# A nanobody against a helical face of Cmr5

The surface covered by this nanobody was a helical face of Cmr5, a CRISPR type III-B/RAMP module-associated protein from Dethiosulfovibrio. It presented aromatic side chains among polar and charged ones.

Target sequence: MTVTREQCFAQRAFKAVSDRIDGFGGSDRDKKLKEYKSFVRSFPALIQSCGLAQALAFAISKNHGDVVEDLMATLDHQGNSQDFQESVRTCQLRDYMRKSREAMDAAGWVKRYADGLIEDKE

Starting nanobody: QVQLQESGGGLVQAGSSLRLACAATGSSSSILAMGWYRQAPGKQRGMVAIIDSQGYKKYADSVKGRFTISRDNAKNTVYLQMNSLKPEDTATYYCHAESLAPGGSPSGVEDYWGQGTQVTVSS

Predicted structure:
């Protein structure tokens, strides 16, 4: 049975977000969940408006390396975050545009599951 | 269109076990995940357990170690084995399914719900 790219993104994003939620702990768990959900909700639009390279840099600058890692897991990207960021900064325009479209779609799935699995609290 | 039929609820004493089942029927070409949510009177509906098409499982913290979700792909049915039941588990349990048409996007996911089955745990 053949699965589509979107089904693969859905499966990987579900696992990545679920594992992320389970990994937050301590007295700051609710705060960390709220901050993660808030950033993830805006991330697809950030990629669209600023481009992938700038969106990744912004995420890192805001201490959301966790979101970059969960995006990478959804894309099934081999390697670490630094390798991913370098590949985006150094690739040719055709590859950059393809990577940006794929990343925006994958980020949409991460957003979906963050919305669905993280309850809003006061 | 997906139709969900729950069964297996009831009244039991604390410490007992129950097994819920949810059968999915209809034109369900792209079910991504199925699972269970519950709602007690005066509370918001909350996730209990989800199993995706590859068998990855997620549980609410309050049920980890006591509840087990499983799936029978041949019957398109999910089960929730509920062990060591507590009065706090008393709720209406709703089956849920996520479906995505081929070529869809995250905004194209459709959510289907069962009618609910009552689980009551007395002390």

Every structure and binding effect described here was computed, not measured.

The binder's CDR2 loop lay over target Gln11, Phe14, Lys15 and Ser18, while CDR3 covered target Trp109, Arg112 and Tyr113. From CDR1, Leu32 reached target Gln7, Ala10 and Trp109. All mutations were in the binder, and each mutant was compared with the reference, the best design up to that point.

## 1. Asp52Asn + Val109Phe + Asp111Asn

This mutant scored far below the starting design. Binder Asn52 and Phe109 kept their predecessors' packing partners, but neutral Asn111 lost the salt bridge to target Arg112. That loss was a plausible cause, although the other mutations could have contributed.

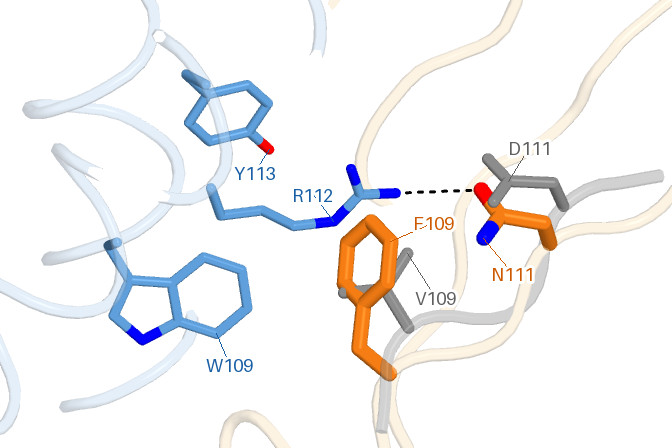
Val109Phe and Asp111Asn beside target Trp109, Arg112 and Tyr113, with old side chains gray, new ones orange and target residues blue. Throughout, dashed lines are the polar contacts of just the one model drawn; the text follows the consensus of the predictions, so the two can differ.

## 2. Asp52Ser + Ser53Gly + Tyr56Phe

The combination was predicted to be damaging. Packing against target Phe14 survived, but removing the hydroxyls of binder Ser53 and Tyr56 cost their hydrogen bonds to target Gln11 and Asp19. Binder Asp61 also lost its salt bridge to target Arg29. A new backbone hydrogen bond between binder Gln54 and target Gln11 apparently did not compensate.

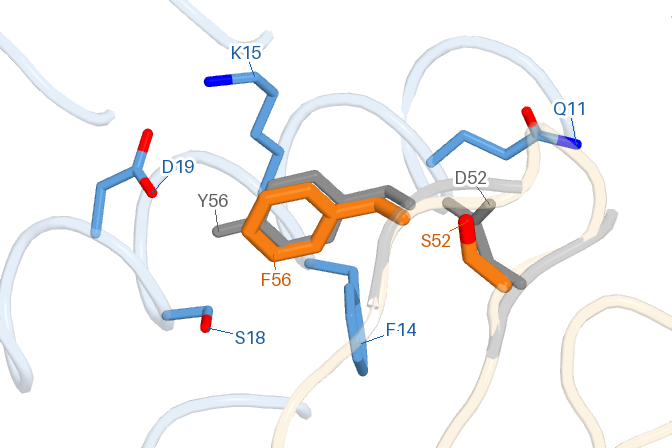
Tyr56Phe and Asp52Ser with target Gln11, Phe14, Lys15, Ser18 and Asp19.

## 3. Ser30Asn + Ile50Phe + Asp52Tyr

In silico, this mutant underperformed severely. Binder Tyr52 reached target Ala10, Gln11 and Phe14 and hydrogen-bonded to Tyr113, but the nanobody shifted, and its Leu32, Ser53 and Tyr56 each gave up an interaction. The added rings may have crowded the space over target Phe14.

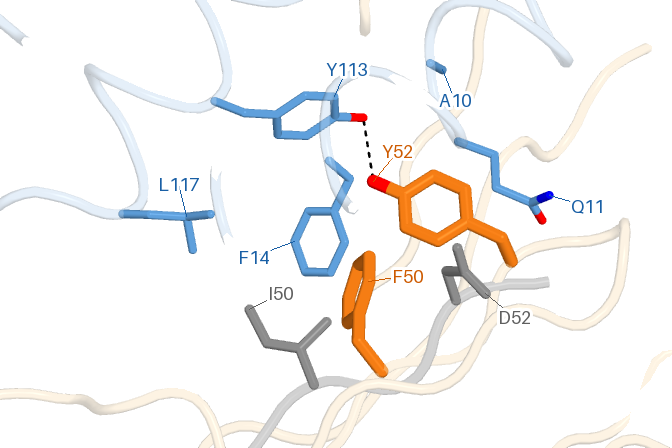
Asp52Tyr and Ile50Phe among target Ala10, Gln11, Phe14, Tyr113 and Leu117.

## 4. Gln54Trp + Lys58Leu + Glu98Ile

These mutations were predicted to be tolerated, leaving the reference unchanged. Binder Leu58 exchanged the salt bridge with target Asp22 for nonpolar contact with Ile21 and Leu117, and binder Trp54 reached target Gln7. Binder Ile98 surrendered the glutamate's bonds to target Arg112 and Tyr113. New packing seemed to offset lost polar interactions.

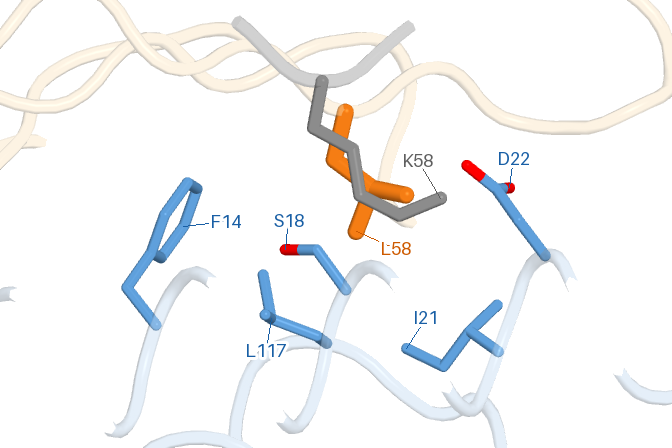
Lys58Leu near target Phe14, Ser18, Ile21, Asp22 and Leu117.

## 5. Leu32Pro + Tyr56Leu + Val109Trp

A much weaker binder was expected from this set. The mutant could not be placed reliably on the target, so its contacts were unknown. In the reference, binder Leu32 and Val109 both touched target Trp109, and binder Tyr56 lay against target Phe14, so both aromatic patches may have been disturbed.

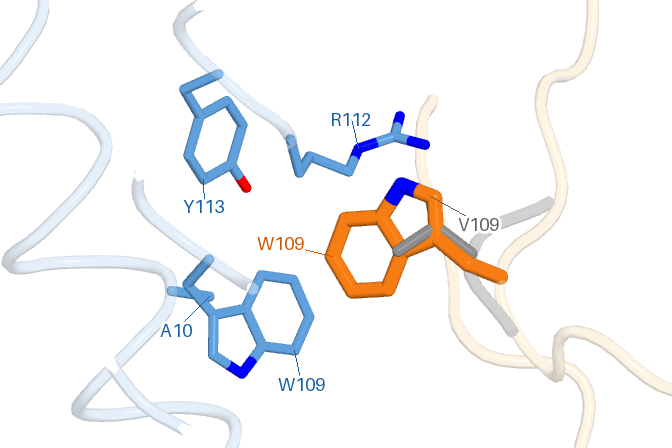
Val109Trp laid onto the reference pose, with target Ala10, Trp109, Arg112 and Tyr113.

## 6. Ser53Ala + Tyr56Asn + Leu100Met

The mutant scored below the reference. Binder Met100 added contact with target Glu6 and Gln7, but Ala53 lacked the hydroxyl that had bonded to target Gln11. The shorter Asn56 no longer engaged target Ser18 or Asp19. The CDR2 losses, which resembled those of mutant 2, probably outweighed the gain.

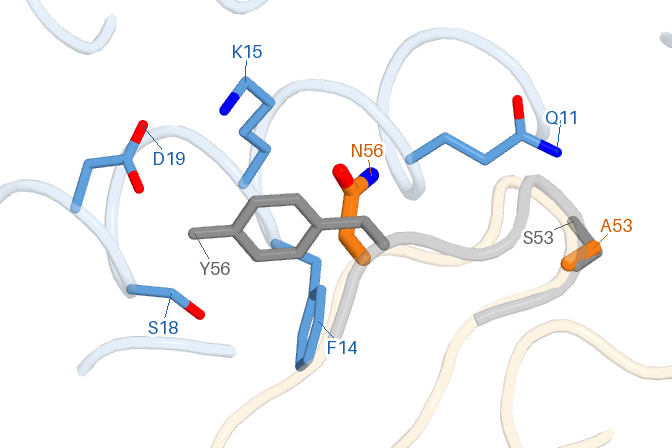
Tyr56Asn and Ser53Ala facing target Gln11, Phe14, Lys15, Ser18 and Asp19.

## 7. Gly104Ala

This mutation was predicted to be neutral and was not adopted. With or without the methyl group, this CDR3 position only grazed target Glu6.

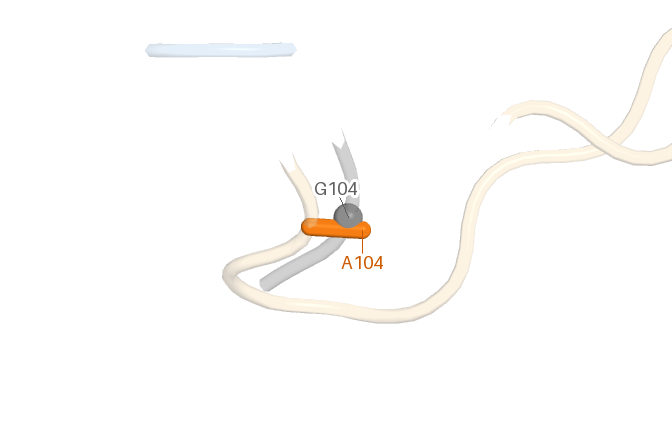
Gly104Ala, with no target residue near enough to be drawn.

## 8. Ser105Gly

The mutant outperformed the starting design in silico and became the reference. Like the serine, binder Gly105 merely brushed the target near Glu6 and Trp109, while binder Gln54 gained a hydrogen bond to target Gln11 some distance away. Local contacts did not explain the improvement, though glycine's backbone freedom may have helped CDR3 settle.

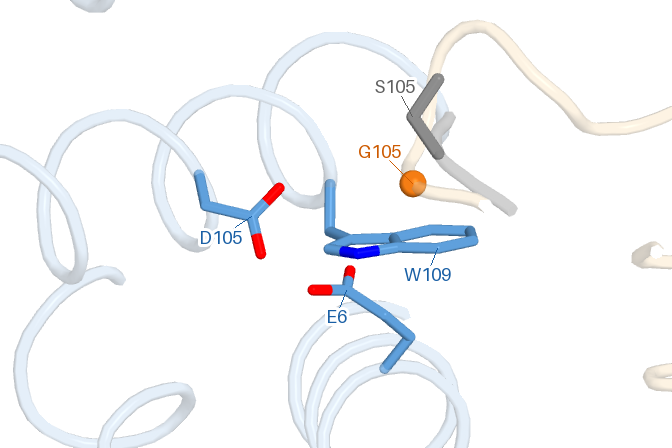
Ser105Gly beside target Glu6, Asp105 and Trp109.

## 9. Leu32Ala + Tyr56Leu + Asp111Ser

This set was predicted to be severely damaging. No dependable model of the complex emerged. The mutations shortened the leucine that had met target Trp109, removed the ring beside target Phe14 and eliminated a charge paired with target Arg112. Any of these could have mattered.

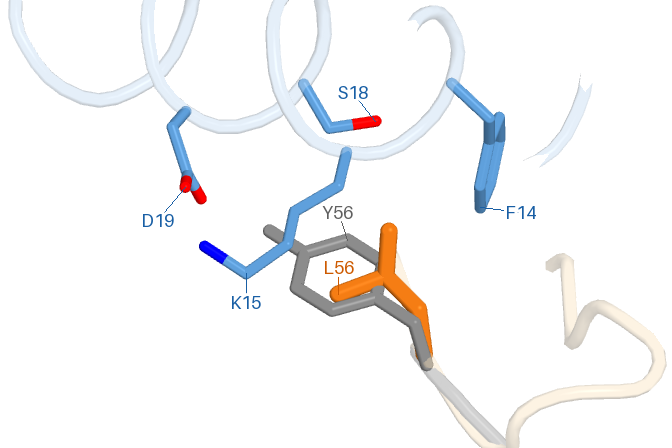
Tyr56Leu laid onto the reference pose, with target Phe14, Lys15, Ser18 and Asp19.

## 10. Asp52Met + Gln54Gly + Glu110Ile

Expected to be a stronger binder, this mutant became the reference, with Gly105 retained. Binder Met52 lay against target Gln11 as well as Phe14, and a flexible nonpolar chain plausibly suited that ring better than a carboxylate. Binder Gly54 and Leu32 formed backbone hydrogen bonds with target Gln11, while binder Tyr56 and Lys58 bonded to target Ser18. Binder Ile110 made no lasting contact. The individual contributions could not be separated.

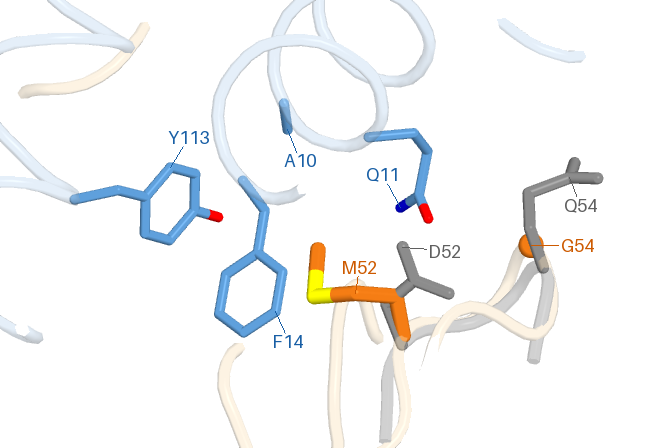
Asp52Met and Gln54Gly with target Ala10, Gln11, Phe14 and Tyr113.

## 11. Leu32Pro + Tyr56Phe + Leu100Pro

The combination scored far below the reference. Neither proline reproduced the leucines' packing against target Trp109, and binder Phe56 could not hydrogen-bond to target Ser18 or Asp19. Proline restricts the backbone and lacks an amide hydrogen, which may also explain why binder position 32 lost its bond to target Gln11.

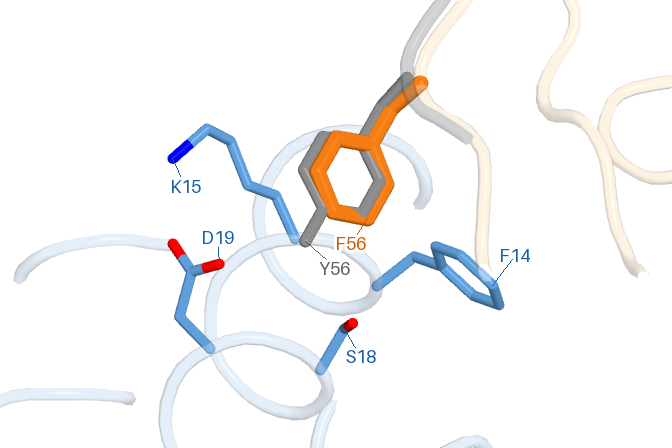
Tyr56Phe against target Phe14, Lys15, Ser18 and Asp19.

## 12. Gly54Tyr

On its own, this mutation was predicted to be damaging. The tyrosine rested against target Val3 and Gln11, but the backbone hydrogen bond to Gln11 disappeared. In this setting, the bond seemed to be worth more than the added packing.

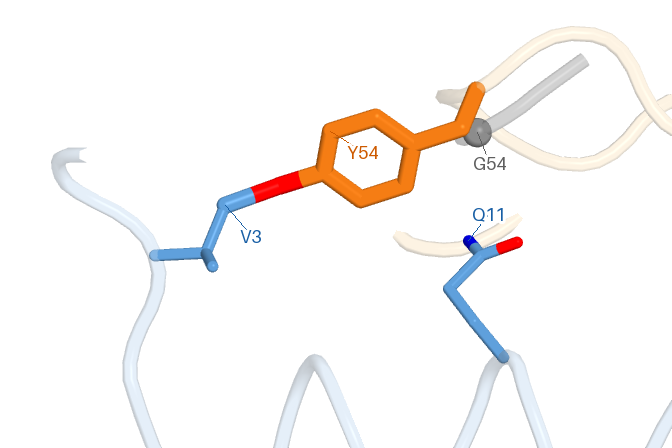
Gly54Tyr near target Val3 and Gln11.

## 13. Ser30Asn

The mutant scored about level with the reference and was not kept. Both side chains made only glancing contact with target Gln7. This suggested that the damage in mutant 3 had come from its CDR2 mutations.

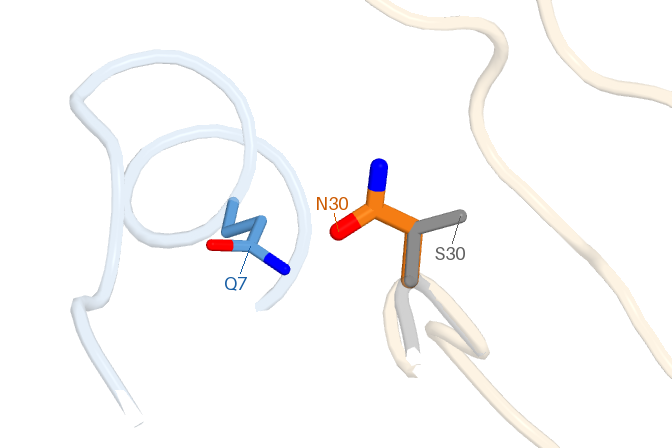
Ser30Asn beside target Gln7.

## 14. Ser29Glu

The added charge was predicted to be tolerated, and the reference stood. Neither residue at this CDR1 position engaged the target consistently.

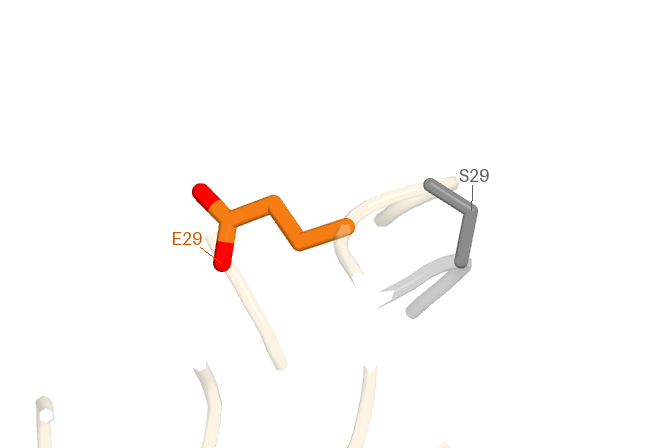
Ser29Glu, with no target residue close enough to show.

## 15. Gly54Ala + Lys58His + Gly104Ala

Together these were predicted to be advantageous, and all were carried forward. Binder His58 gave up the salt bridge to target Asp22 but added Ile21 to its packing partners and kept the hydrogen bond to Ser18. Its polar ring seemed well suited to this mixed patch. Binder Ala54 packed against target Gln11 while preserving the backbone bond.

Elsewhere, binder Met47 reached target Leu117 and binder Met52 reached target Tyr113. Binder Tyr56 gained contact with target Gln11 and lost its bonds to Ser18 and Asp19, so those bonds appeared dispensable here. Gly104Ala, neutral alone earlier, probably contributed little.

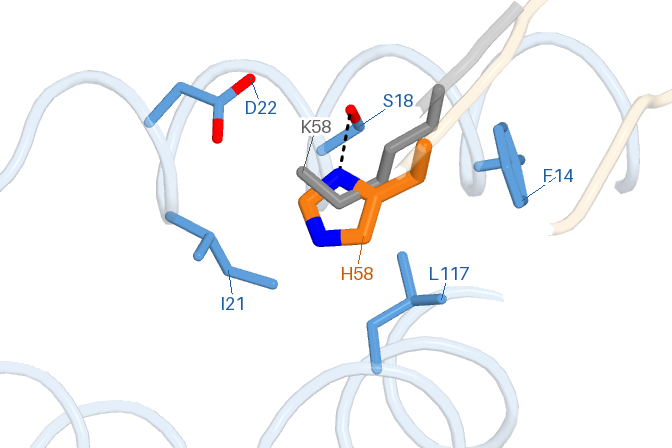
Lys58His among target Phe14, Ser18, Ile21, Asp22 and Leu117.

## 16. Met52Ala + Ala54Tyr + Pro106Met

This mutant underperformed the reference in silico. Binder Ala52 kept target Phe14 but fell short of Gln11 and Tyr113. Tyrosine at binder position 54 again lacked the backbone bond to target Gln11, and neighboring Ser53 lost its bond too. The extra contact between binder Met106 and target Arg112 apparently could not make up the difference.

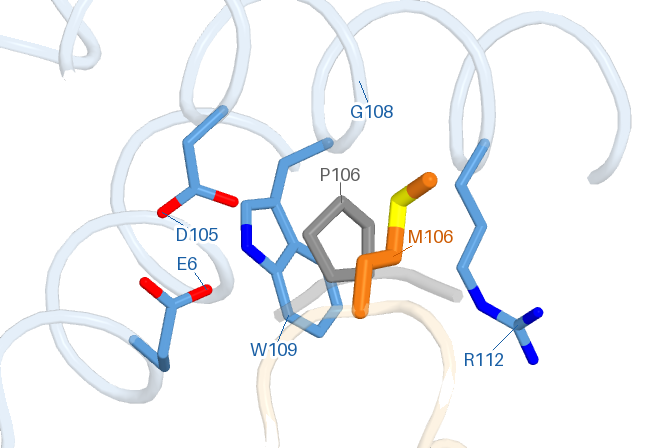
Pro106Met with target Glu6, Asp105, Gly108, Trp109 and Arg112.

## What the target wants from a binder

Mutant 15 was the best design overall and scored far above the start. It carried Asp52Met + Gln54Ala + Lys58His + Gly104Ala + Ser105Gly + Glu110Ile.

Final nanobody: QVQLQESGGGLVQAGSSLRLACAATGSSSSILAMGWYRQAPGKQRGMVAIIMSAGYKHYADSVKGRFTISRDNAKNTVYLQMNSLKPEDTATYYCHAESLAPGAGPSGVIDYWGQGTQVTVSS

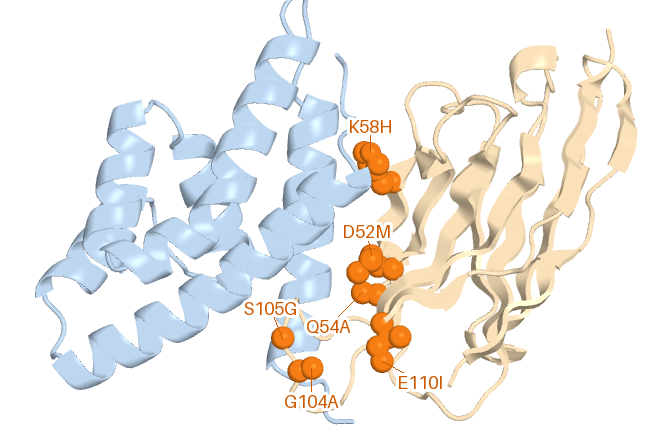
The final complex, with the target pale blue, the binder pale orange and side chains that differ from the start as orange spheres.

The predictions favored nonpolar cover for the target's aromatic residues: binder Ile50, Met52, Tyr56 and His58 around target Phe14, and binder Leu32, Leu100, Pro106 and Val109 around target Trp109. Polar partners completed the interface. Binder Ser53 and a small residue at 54 hydrogen-bonded to target Gln11, and acidic Glu98 and Asp111 paired with target Arg112. Framework Asp61 and Lys64 bridged to target Arg29 and Asp22. Glycine at binder position 105 was favored even on its own.

The predictions disfavored tyrosine at binder position 54. They also went against every mutant that replaced Leu32, Tyr56 or Asp111, or put aromatic rings at 50, 52 or 109, although those changes were tested only in combinations. Extra bulk was generally best avoided where it displaced hydrogen bonds to target Gln11.